# Substitutions in a nanobody against a Flavobacteriales PLAT domain protein

The nanobody covered a patch of β-strands and neighbouring loops on a PLAT domain-containing protein from Flavobacteriales. The strands presented glutamates and small polar residues interspersed with isoleucines and a methionine, while the loops added glycines and more polar side chains.

Target sequence: MKNLKFVFISFSILLMSCHKHNEATNADITLIEPMEGDTLLFGEELHAEGTIVGDGELHGYSLNMINQTTGETLLTKATSDHAETYSFHEHWVNSVTDTSNVKIIVEVELNHDGDMTSKEINVVCLPQ

Starting nanobody: EVQLVESGGGLVQAGGSLRLSCVASGITFGRRTTAWYRQPPGNERDWVATIYEDESFLADSVKGRFTVSRDNAKNTLYLQMNSLEPEDTATYYCWDAFRDIWGQGTLVTVSS

Predicted structure:
Amino acid sequence: MKNLKFVFISFSILLMSCHKHNEATNADITLIEPMEGDTLLFGEELHAEGTIVGDGELHGYSLNMINQTTGETLLTKATSDHAETYSFHEHWVNSVTDTSNVKIIVEVELNHDGDMTSKEINVVCLPQ
Amino acid sequence: EVQLVESGGGLVQAGGSLRLSCVASGITFGRRTTAWYRQPPGNERDWVATIYEDESFLADSVKGRFTVSRDNAKNTLYLQMNSLEPEDTATYYCWDAFRDIWGQGTLVTVSS
């Protein structure tokens, strides 16, 4: 038992290290567009564009645009695909009926335990 | 497996109240965007309420009558519905924005 188990355990640990997926512990969320405080005129297209770069494998992300003046969700993108990086480029045409604060929220799941990090950007959307 | 389960629907007279619950498993609601939608018989699904962090938002048709809240200790989203009208008759759905998943729905019928 003891010596053979230790040798087998050591070998198993080495094999696990060689084949183990490296889960992320942190992620950098970069929004290229929009910039905090940007103003969109009625009919202008909002581009929610950016990247997510993990220090390991990420377990999915979501991008949501919420009209914080009305509470309506204007756009949703979500994936549960695992990757070390994500790129996103989503479009929404400003169609608000009243001056609205719109929040873009990017959330990423770091691991199978559900640890998360997020980033927000606020823009102002003008009506006609 | 991530799952959302609504409950609390039923038959209620106009002017009455109901509280709907949505319990999540396999995911923690936390402070993420979650919402209530409803589908009246023979109609499309309509937005009702959203909660994000500590802010809540309600559709114009239910403002002053409905309240959305979240109890993170129970991993449960609530919709408190007061002063119910026959037009509130619908199947009510819980939605989690992060996973883009829906519950199975709970039927609310408001009789005049």
């Amino acid at each position: 038992m003891k010596n053979l188990k230790f040798v087998f355990i050591s070998f198993s640990i080495l094999l696990m290290s060689c084949h183990k997926h490296n889960e992320a512990t942190n992620a950098d969320i970069t929004l290229i567009e929009p910039m905090e405080g940007d103003t969109l005129l009625f009919g202008e297209e909002l581009h929610a564009e950016g990247t997510i770069v993990g220090d390991g494998e990420l377990h999915g992300y979501s991008l949501n645009m919420i009209n914080q003046t009305t509470g309506e969700t204007l756009l949703t993108k979500a994936t549960s695909d695992h990757a070390e990086t994500y790129s996103f480029h989503e479009h929404w045409v400003n169609s608000v009926t009243d001056t609205s604060n719109v929040k873009i929220i990017v959330e990423v799941e770091l691991n199978h335990d559900g640890d998360m990090t997020s980033k927000e950007i606020n823009v102002v959307c003008l009506p006609q | 497996e991530v799952q959302l389960v609504e409950s609390g629907g039923g038959l209620v007279q106009a002017g009455g109240s109901l509280r709907l619950s949505c319990v999540a498993s396999g995911i923690t609601f936390g402070r993420r965007t979650t919402a209530w939608y409803r589908q009246p018989p023979g109609n499309e699904r309509d937005w009702v309420a959203t909660i994000y962090e500590d802010e809540s938002f309600l559709a114009d048709s239910v403002k002053g009558r409905f309240t959305v809240s979240r109890d993170n200790a129970k991993n449960t989203l609530y919709l408190q519905m007061n002063s119910l009208e026959p037009e509130d008759t619908a199947t009510y759905y819980c939605w989690d924005a992060f996973r883009d998943i829906w519950g199975q729905g709970t039927l609310v019928t408001v009789s005049s």

Residues are numbered sequentially along each chain, not by an antibody scheme. Every structure, and every gain, loss or tie described here, was computed rather than measured.

At the start, the binder's CDR3 placed F98 against target G60, Y61, S62, E107, E109 and M116, and paired R99 with target E109. In CDR2, Y52 lay on target I105 and E120, and F57 on target Q68. CDR1 reached target M116 through R32. Each round modified the best design so far, called the template, and was compared with it.

## Round 1: T34L

T34L, in the binder's CDR1, scored above the starting design and became the template. Neither threonine nor leucine held a steady contact with the target, although the backbone of binder A97 gained a hydrogen bond to target N64. The leucine may have acted indirectly, by changing how the binder's loops settled.

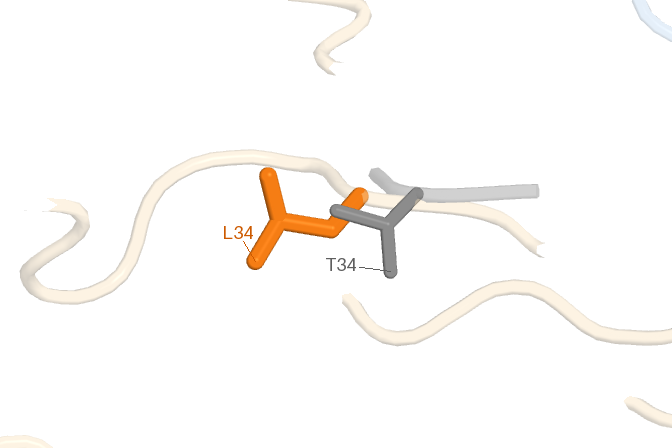
T34L, with no target residue near enough to draw; in the close-ups, old side chains are gray, new ones orange and target residues blue. Each close-up shows one of several predicted models, with close polar atoms joined by dashes; a bond that most other predictions lack is treated as absent in the text.

## Round 2: R99H

With R99H in CDR3, the modelled interaction got much weaker, and the template was kept. The arginine had rested on target S80 and formed a salt bridge with target E109. The histidine variant could not be placed reliably on the target. Histidine is shorter and mostly uncharged at neutral pH, so it probably could not replace that charge pairing.

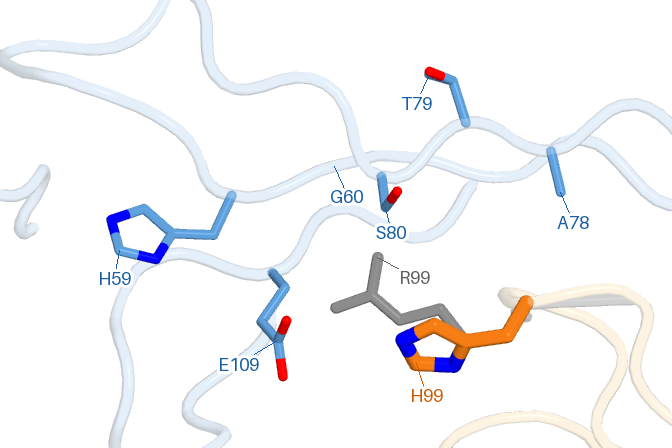
R99H laid onto the earlier design's pose, with target H59, G60, A78, T79, S80 and E109.

## Round 3: F98L+R99Y

F98L+R99Y scored far below the template and was dropped. Binder F98 had covered target G60 to S62, E107 to E109 and M116, with R99 bridging to E109. Again no trustworthy pose emerged. The two substitutions could not be separated, but as tyrosine also lacks a positive charge, the loss of R99 was a plausible cause shared with round 2.

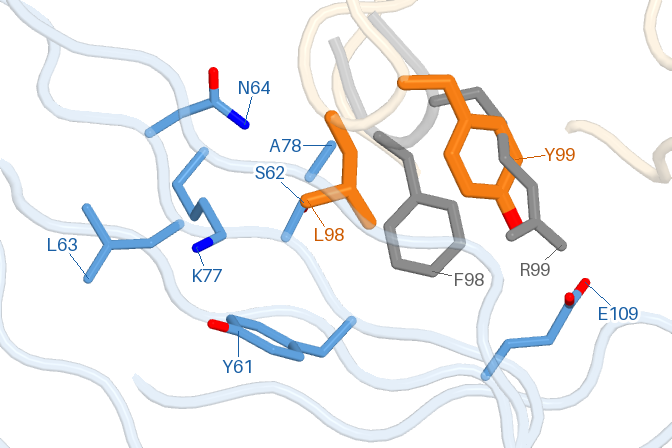
F98L+R99Y laid onto the earlier design's pose, near target Y61, S62, N64, A78 and E109.

## Round 4: T33L

The CDR1 substitution T33L was predicted to bind far better and was carried forward. Threonine had hydrogen-bonded to target E107 through both backbone and side chain, whereas leucine leaned against target N64. Binder R32 left target E109 and M116 for a hydrogen bond to S118 and a salt bridge with E120. Binder W47 picked up target E72, and Y52 lost a hydrogen bond to target S118. A larger nonpolar side chain apparently suited position 33 well enough to outweigh the lost bonds, though the rearrangement may have contributed.

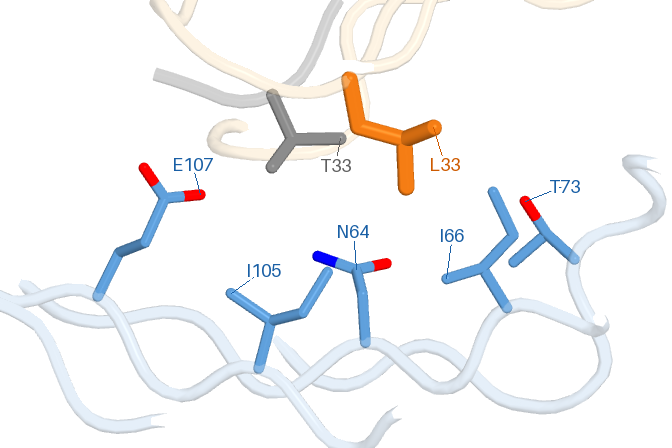
T33L among target N64, I66, T73, I105 and E107.

## Round 5: R31G+Y52F

R31G+Y52F weakened the modelled interaction, so neither was kept. In CDR1, R31 had hydrogen-bonded to the backbone of target G114, and glycine made no lasting contact. In CDR2, Y52 had lain on target I66, K103 and I105, while phenylalanine met I105, E107, S118 and E120 in a shifted pose. Binder R32 returned to target E109 and M116. The cost could have come from the missing arginine, the missing tyrosine hydroxyl or both.

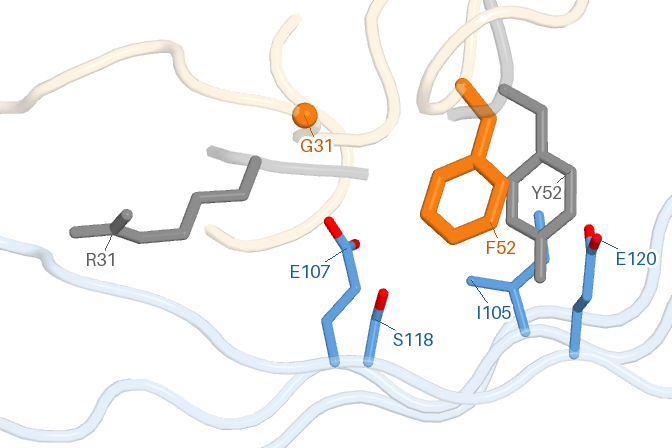
R31G+Y52F, with the old binder laid onto the new pose, beside target I105, E107, S118 and E120.

## Round 6: E55F+F57P

The CDR2 pair E55F+F57P was predicted to bind far worse and was discarded. Binder E55 had only grazed target Q68, and phenylalanine there reached I66, Q68 and K103. At position 57, however, the ring that had covered target Q68, T70 and G71 gave way to a proline that hardly met Q68, and the pose moved. Losing that ring, or constraining the backbone with proline, may have outweighed the new packing.

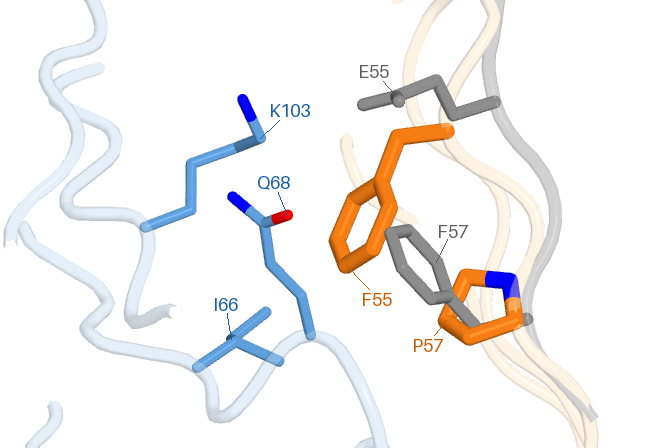
E55F+F57P, with the old binder laid onto the new pose, beside target I66, Q68 and K103.

## Round 7: Y52F+F98R

Y52F+F98R scored far below the template, which stayed in place. The pose shifted, and binder F52 retained only target I105 of the tyrosine's partners. R98 lost the phenylalanine's contact with target M116 but formed a salt bridge with E109 and hydrogen bonds to the backbone of H59, G60, Y61 and T79. These polar contacts may not have repaid the cost of burying a charge, although Y52F could also have been responsible.

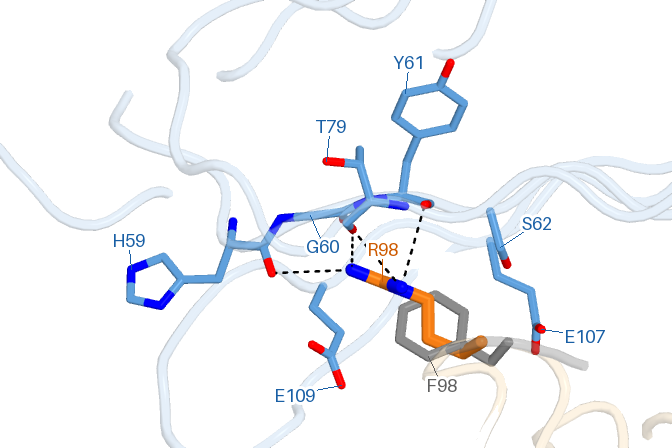
F98R with target H59, G60, Y61, S62, T79, E107 and E109.

## Round 8: T28S

After T28S in CDR1, the modelled interaction was weaker, and threonine was retained. The substitution removed only a methyl group, and neither residue touched the target consistently. The contacts did not explain the result.

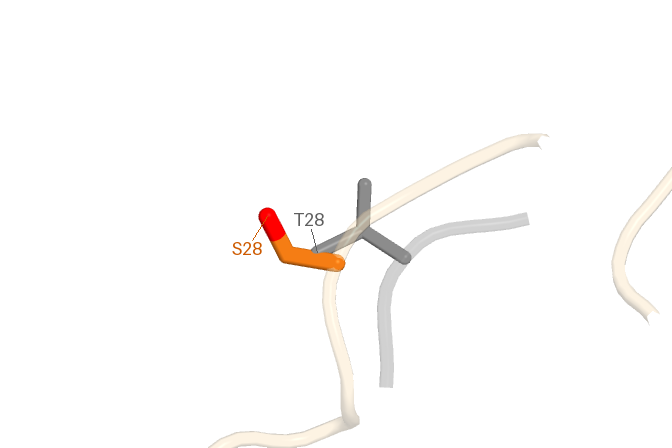
T28S, with no target residue close enough to be drawn.

## Round 9: F57W+A97N+F98L

F57W+A97N+F98L was predicted to bind better and became the template. Binder W57 kept target Q68 and G71, exchanging T70 for I66. Where A97 had offered only a backbone hydrogen bond to target N64, asparagine bonded to both S62 and N64. L98 occupied much the same patch as phenylalanine, adding target G60 and V108 but losing M116.

The pose shifted too. Binder T28 made a backbone-to-backbone hydrogen bond with target D113, and R32 traded target S118 and E120 for E109 and the backbone of G114. No single substitution could be credited, but the fact that leucine was acceptable at 98 here pointed further to R99Y as the problem in round 3.

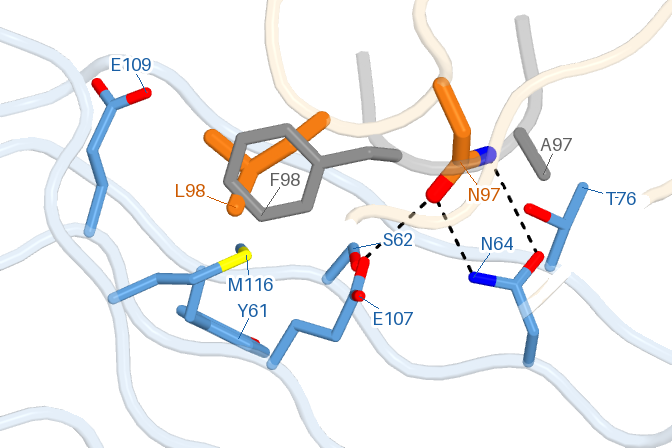
A97N and F98L with target Y61, S62, N64, T76, E107, E109 and M116.

## Round 10: I27V+R32K+Y52M

The modelled interaction became much weaker with I27V+R32K+Y52M, and all three were set aside. Binder I27 had merely brushed the target. R32 had engaged target E109, G114 and M116, and Y52 had lain across target I105, E107 and E120 with hydrogen bonds to S118 and E120. The variant had no dependable pose. Lysine keeps the charge but not arginine's spread of hydrogen-bond donors, and methionine has neither ring nor hydroxyl, so either could have mattered.

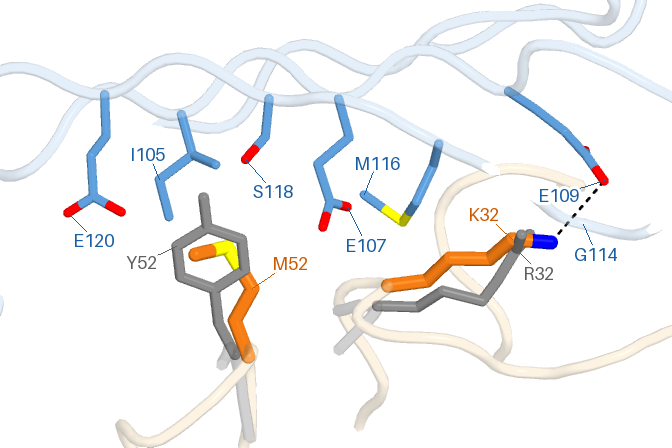
R32K and Y52M with target I105, E107, E109, G114, M116, S118 and E120.

## Round 11: R32L

R32L alone scored far below the template and was not adopted. Leucine still lay against target M116, but the salt bridge with E109 and the hydrogen bond to the G114 backbone disappeared. Binder T28 also lost its bond to target D113, and E53 its bond to target S118. Nonpolar contact seemed insufficient at position 32, where the arginine's charged tip probably helped hold CDR1 against the acidic surface.

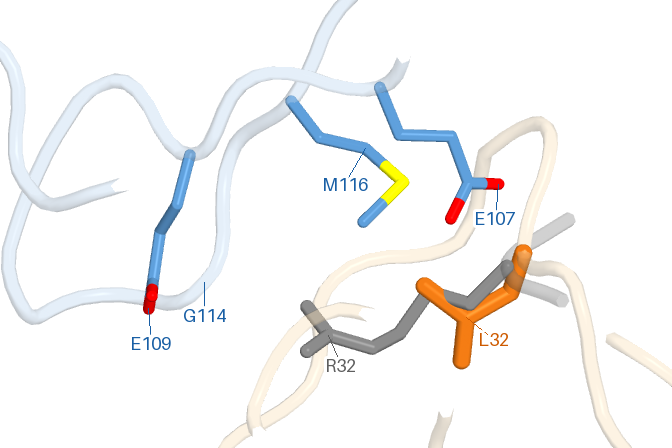
R32L with target E107, E109, G114 and M116.

## Round 12: R31G+E53Q

R31G+E53Q strengthened the modelled interaction, and both were carried forward. Binder position 31 only skimmed target E107, as either arginine or glycine. In CDR2, E53 had hydrogen-bonded to target S118 while sitting near the like charge of E120. Glutamine kept the bond without the charge. Binder E55 also settled against target K103, and L98 against target M116. Relief of repulsion was a reasonable explanation, though the glycine's share was not isolated.

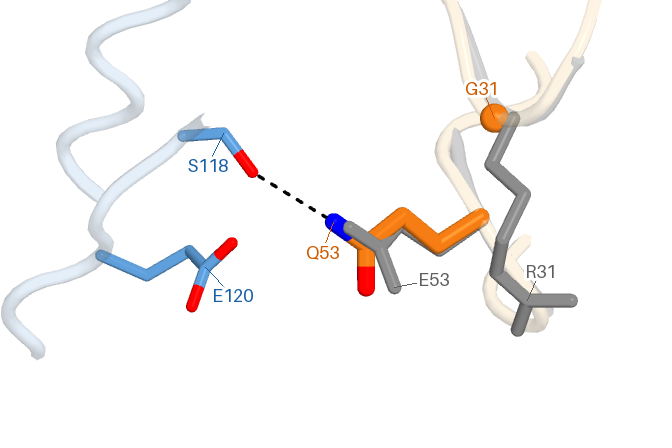
R31G+E53Q, with target S118 and E120.

## Round 13: E55Y

E55Y in CDR2 scored about level with the template, which was left unchanged. Glutamate had both rested on target K103 and formed a salt bridge with it. Tyrosine preserved only the packing, while binder K63 gained a hydrogen bond to the backbone of target T69. The salt bridge appeared to be replaceable.

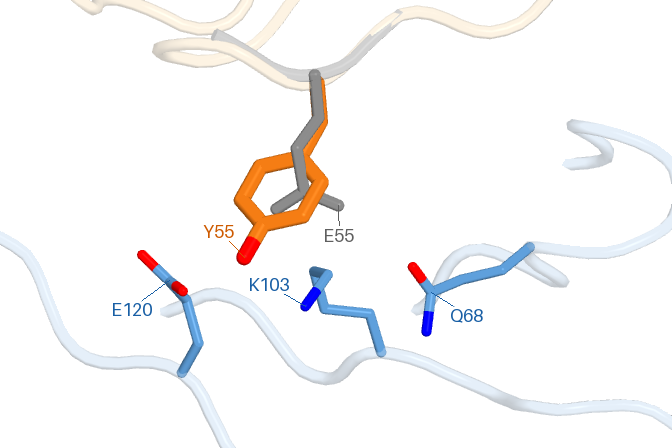
E55Y near target Q68, K103 and E120.

## Round 14: Y52N

The Y52N variant was predicted to bind worse, so tyrosine stayed. Its ring had spanned target I105, E107, S118 and E120, and it had hydrogen-bonded to the last two. Asparagine made only glancing contact with I105, E107 and E120. Binder T28 and R32 also lost their hydrogen bonds to the backbone of target D113 and G114. A short polar side chain probably lacked the reach and area to cover these strands.

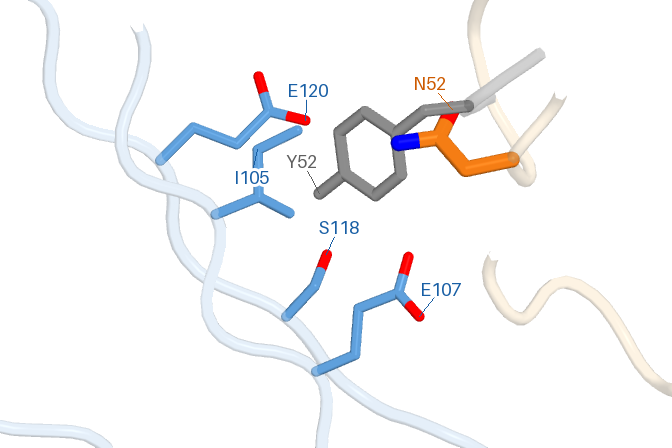
Y52N with target I105, E107, S118 and E120.

## Round 15: W57Q

W57Q made the modelled interaction much weaker and was rejected. Tryptophan had covered target I66, Q68 and G71. Glutamine engaged only Q68, hydrogen-bonding to its side chain and backbone, and binder L98 lost touch with target G60 and M116. Together with round 6, this suggested that a broad aromatic face was worth more at position 57 than added hydrogen bonds.

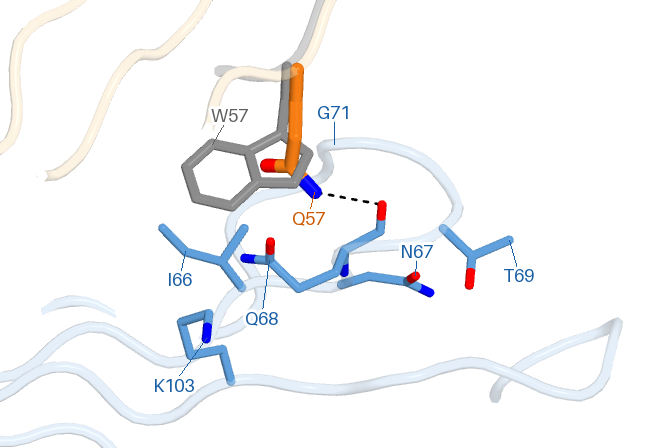
W57Q with target I66, N67, Q68, T69, G71 and K103.

## Round 16: E55D

E55D left predicted binding essentially unchanged, and glutamate was kept. The shorter aspartate held the salt bridge with target K103 but no longer packed against it. Binder W57 and K63 gained hydrogen bonds to the backbone of target Q68 and T69, while L98 lost target G60 and M116. Position 55 seemed to accept either packing or charge pairing with the lysine.

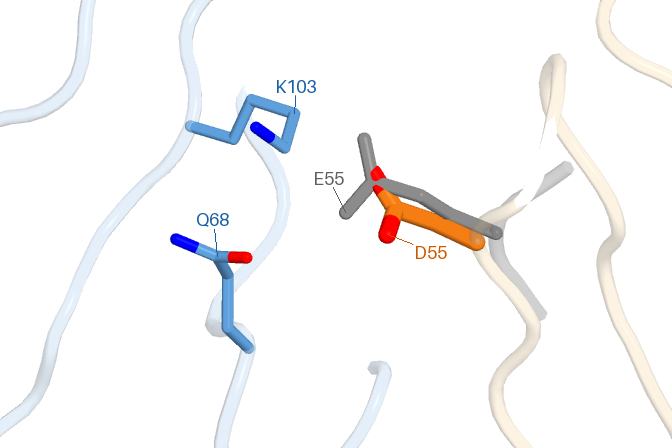
E55D beside target Q68 and K103.

## The best design and what the target wants

The best design was the template from round 12, carrying R31G+T33L+T34L+E53Q+F57W+A97N+F98L. It scored far above the start and had a confidently predicted interface.

Its sequence: EVQLVESGGGLVQAGGSLRLSCVASGITFGGRLLAWYRQPPGNERDWVATIYQDESWLADSVKGRFTVSRDNAKNTLYLQMNSLEPEDTATYYCWDNLRDIWGQGTLVTVSS

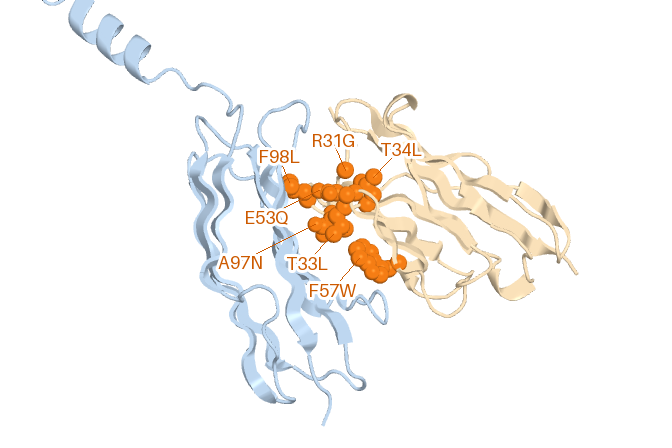
The whole final complex, with the target pale blue, the binder pale orange and side chains that differ from the start as orange spheres.

The predictions favored arginines at binder positions 32 and 99, both paired with target E109 and bonded to the backbone of the nearby loop, at G114 and H112 respectively. They also favored two aromatics in CDR2: tyrosine at 52, lying over target I105 and E107 and bonding to S118 and E120, and a large ring at 57 over target I66, Q68 and G71. Leucine suited position 33 against target N64, and leucine at 34 helped without steady contact.

Other preferences came only from combined substitutions and were less certain. These were asparagine at binder 97 bonding to target S62, N64 and T76, a nonpolar residue at 98 over target G60 to S62, and a neutral hydrogen-bonding residue at 53 beside target S118 and E120. Binder position 55, facing target K103, tolerated glutamate, aspartate or tyrosine.

The predictions argued against replacing either arginine with an uncharged residue, giving up the rings at 52 or 57, or trimming T28 to serine. More tentatively, they disfavored a charge at binder 98 and an acidic side chain next to target E120.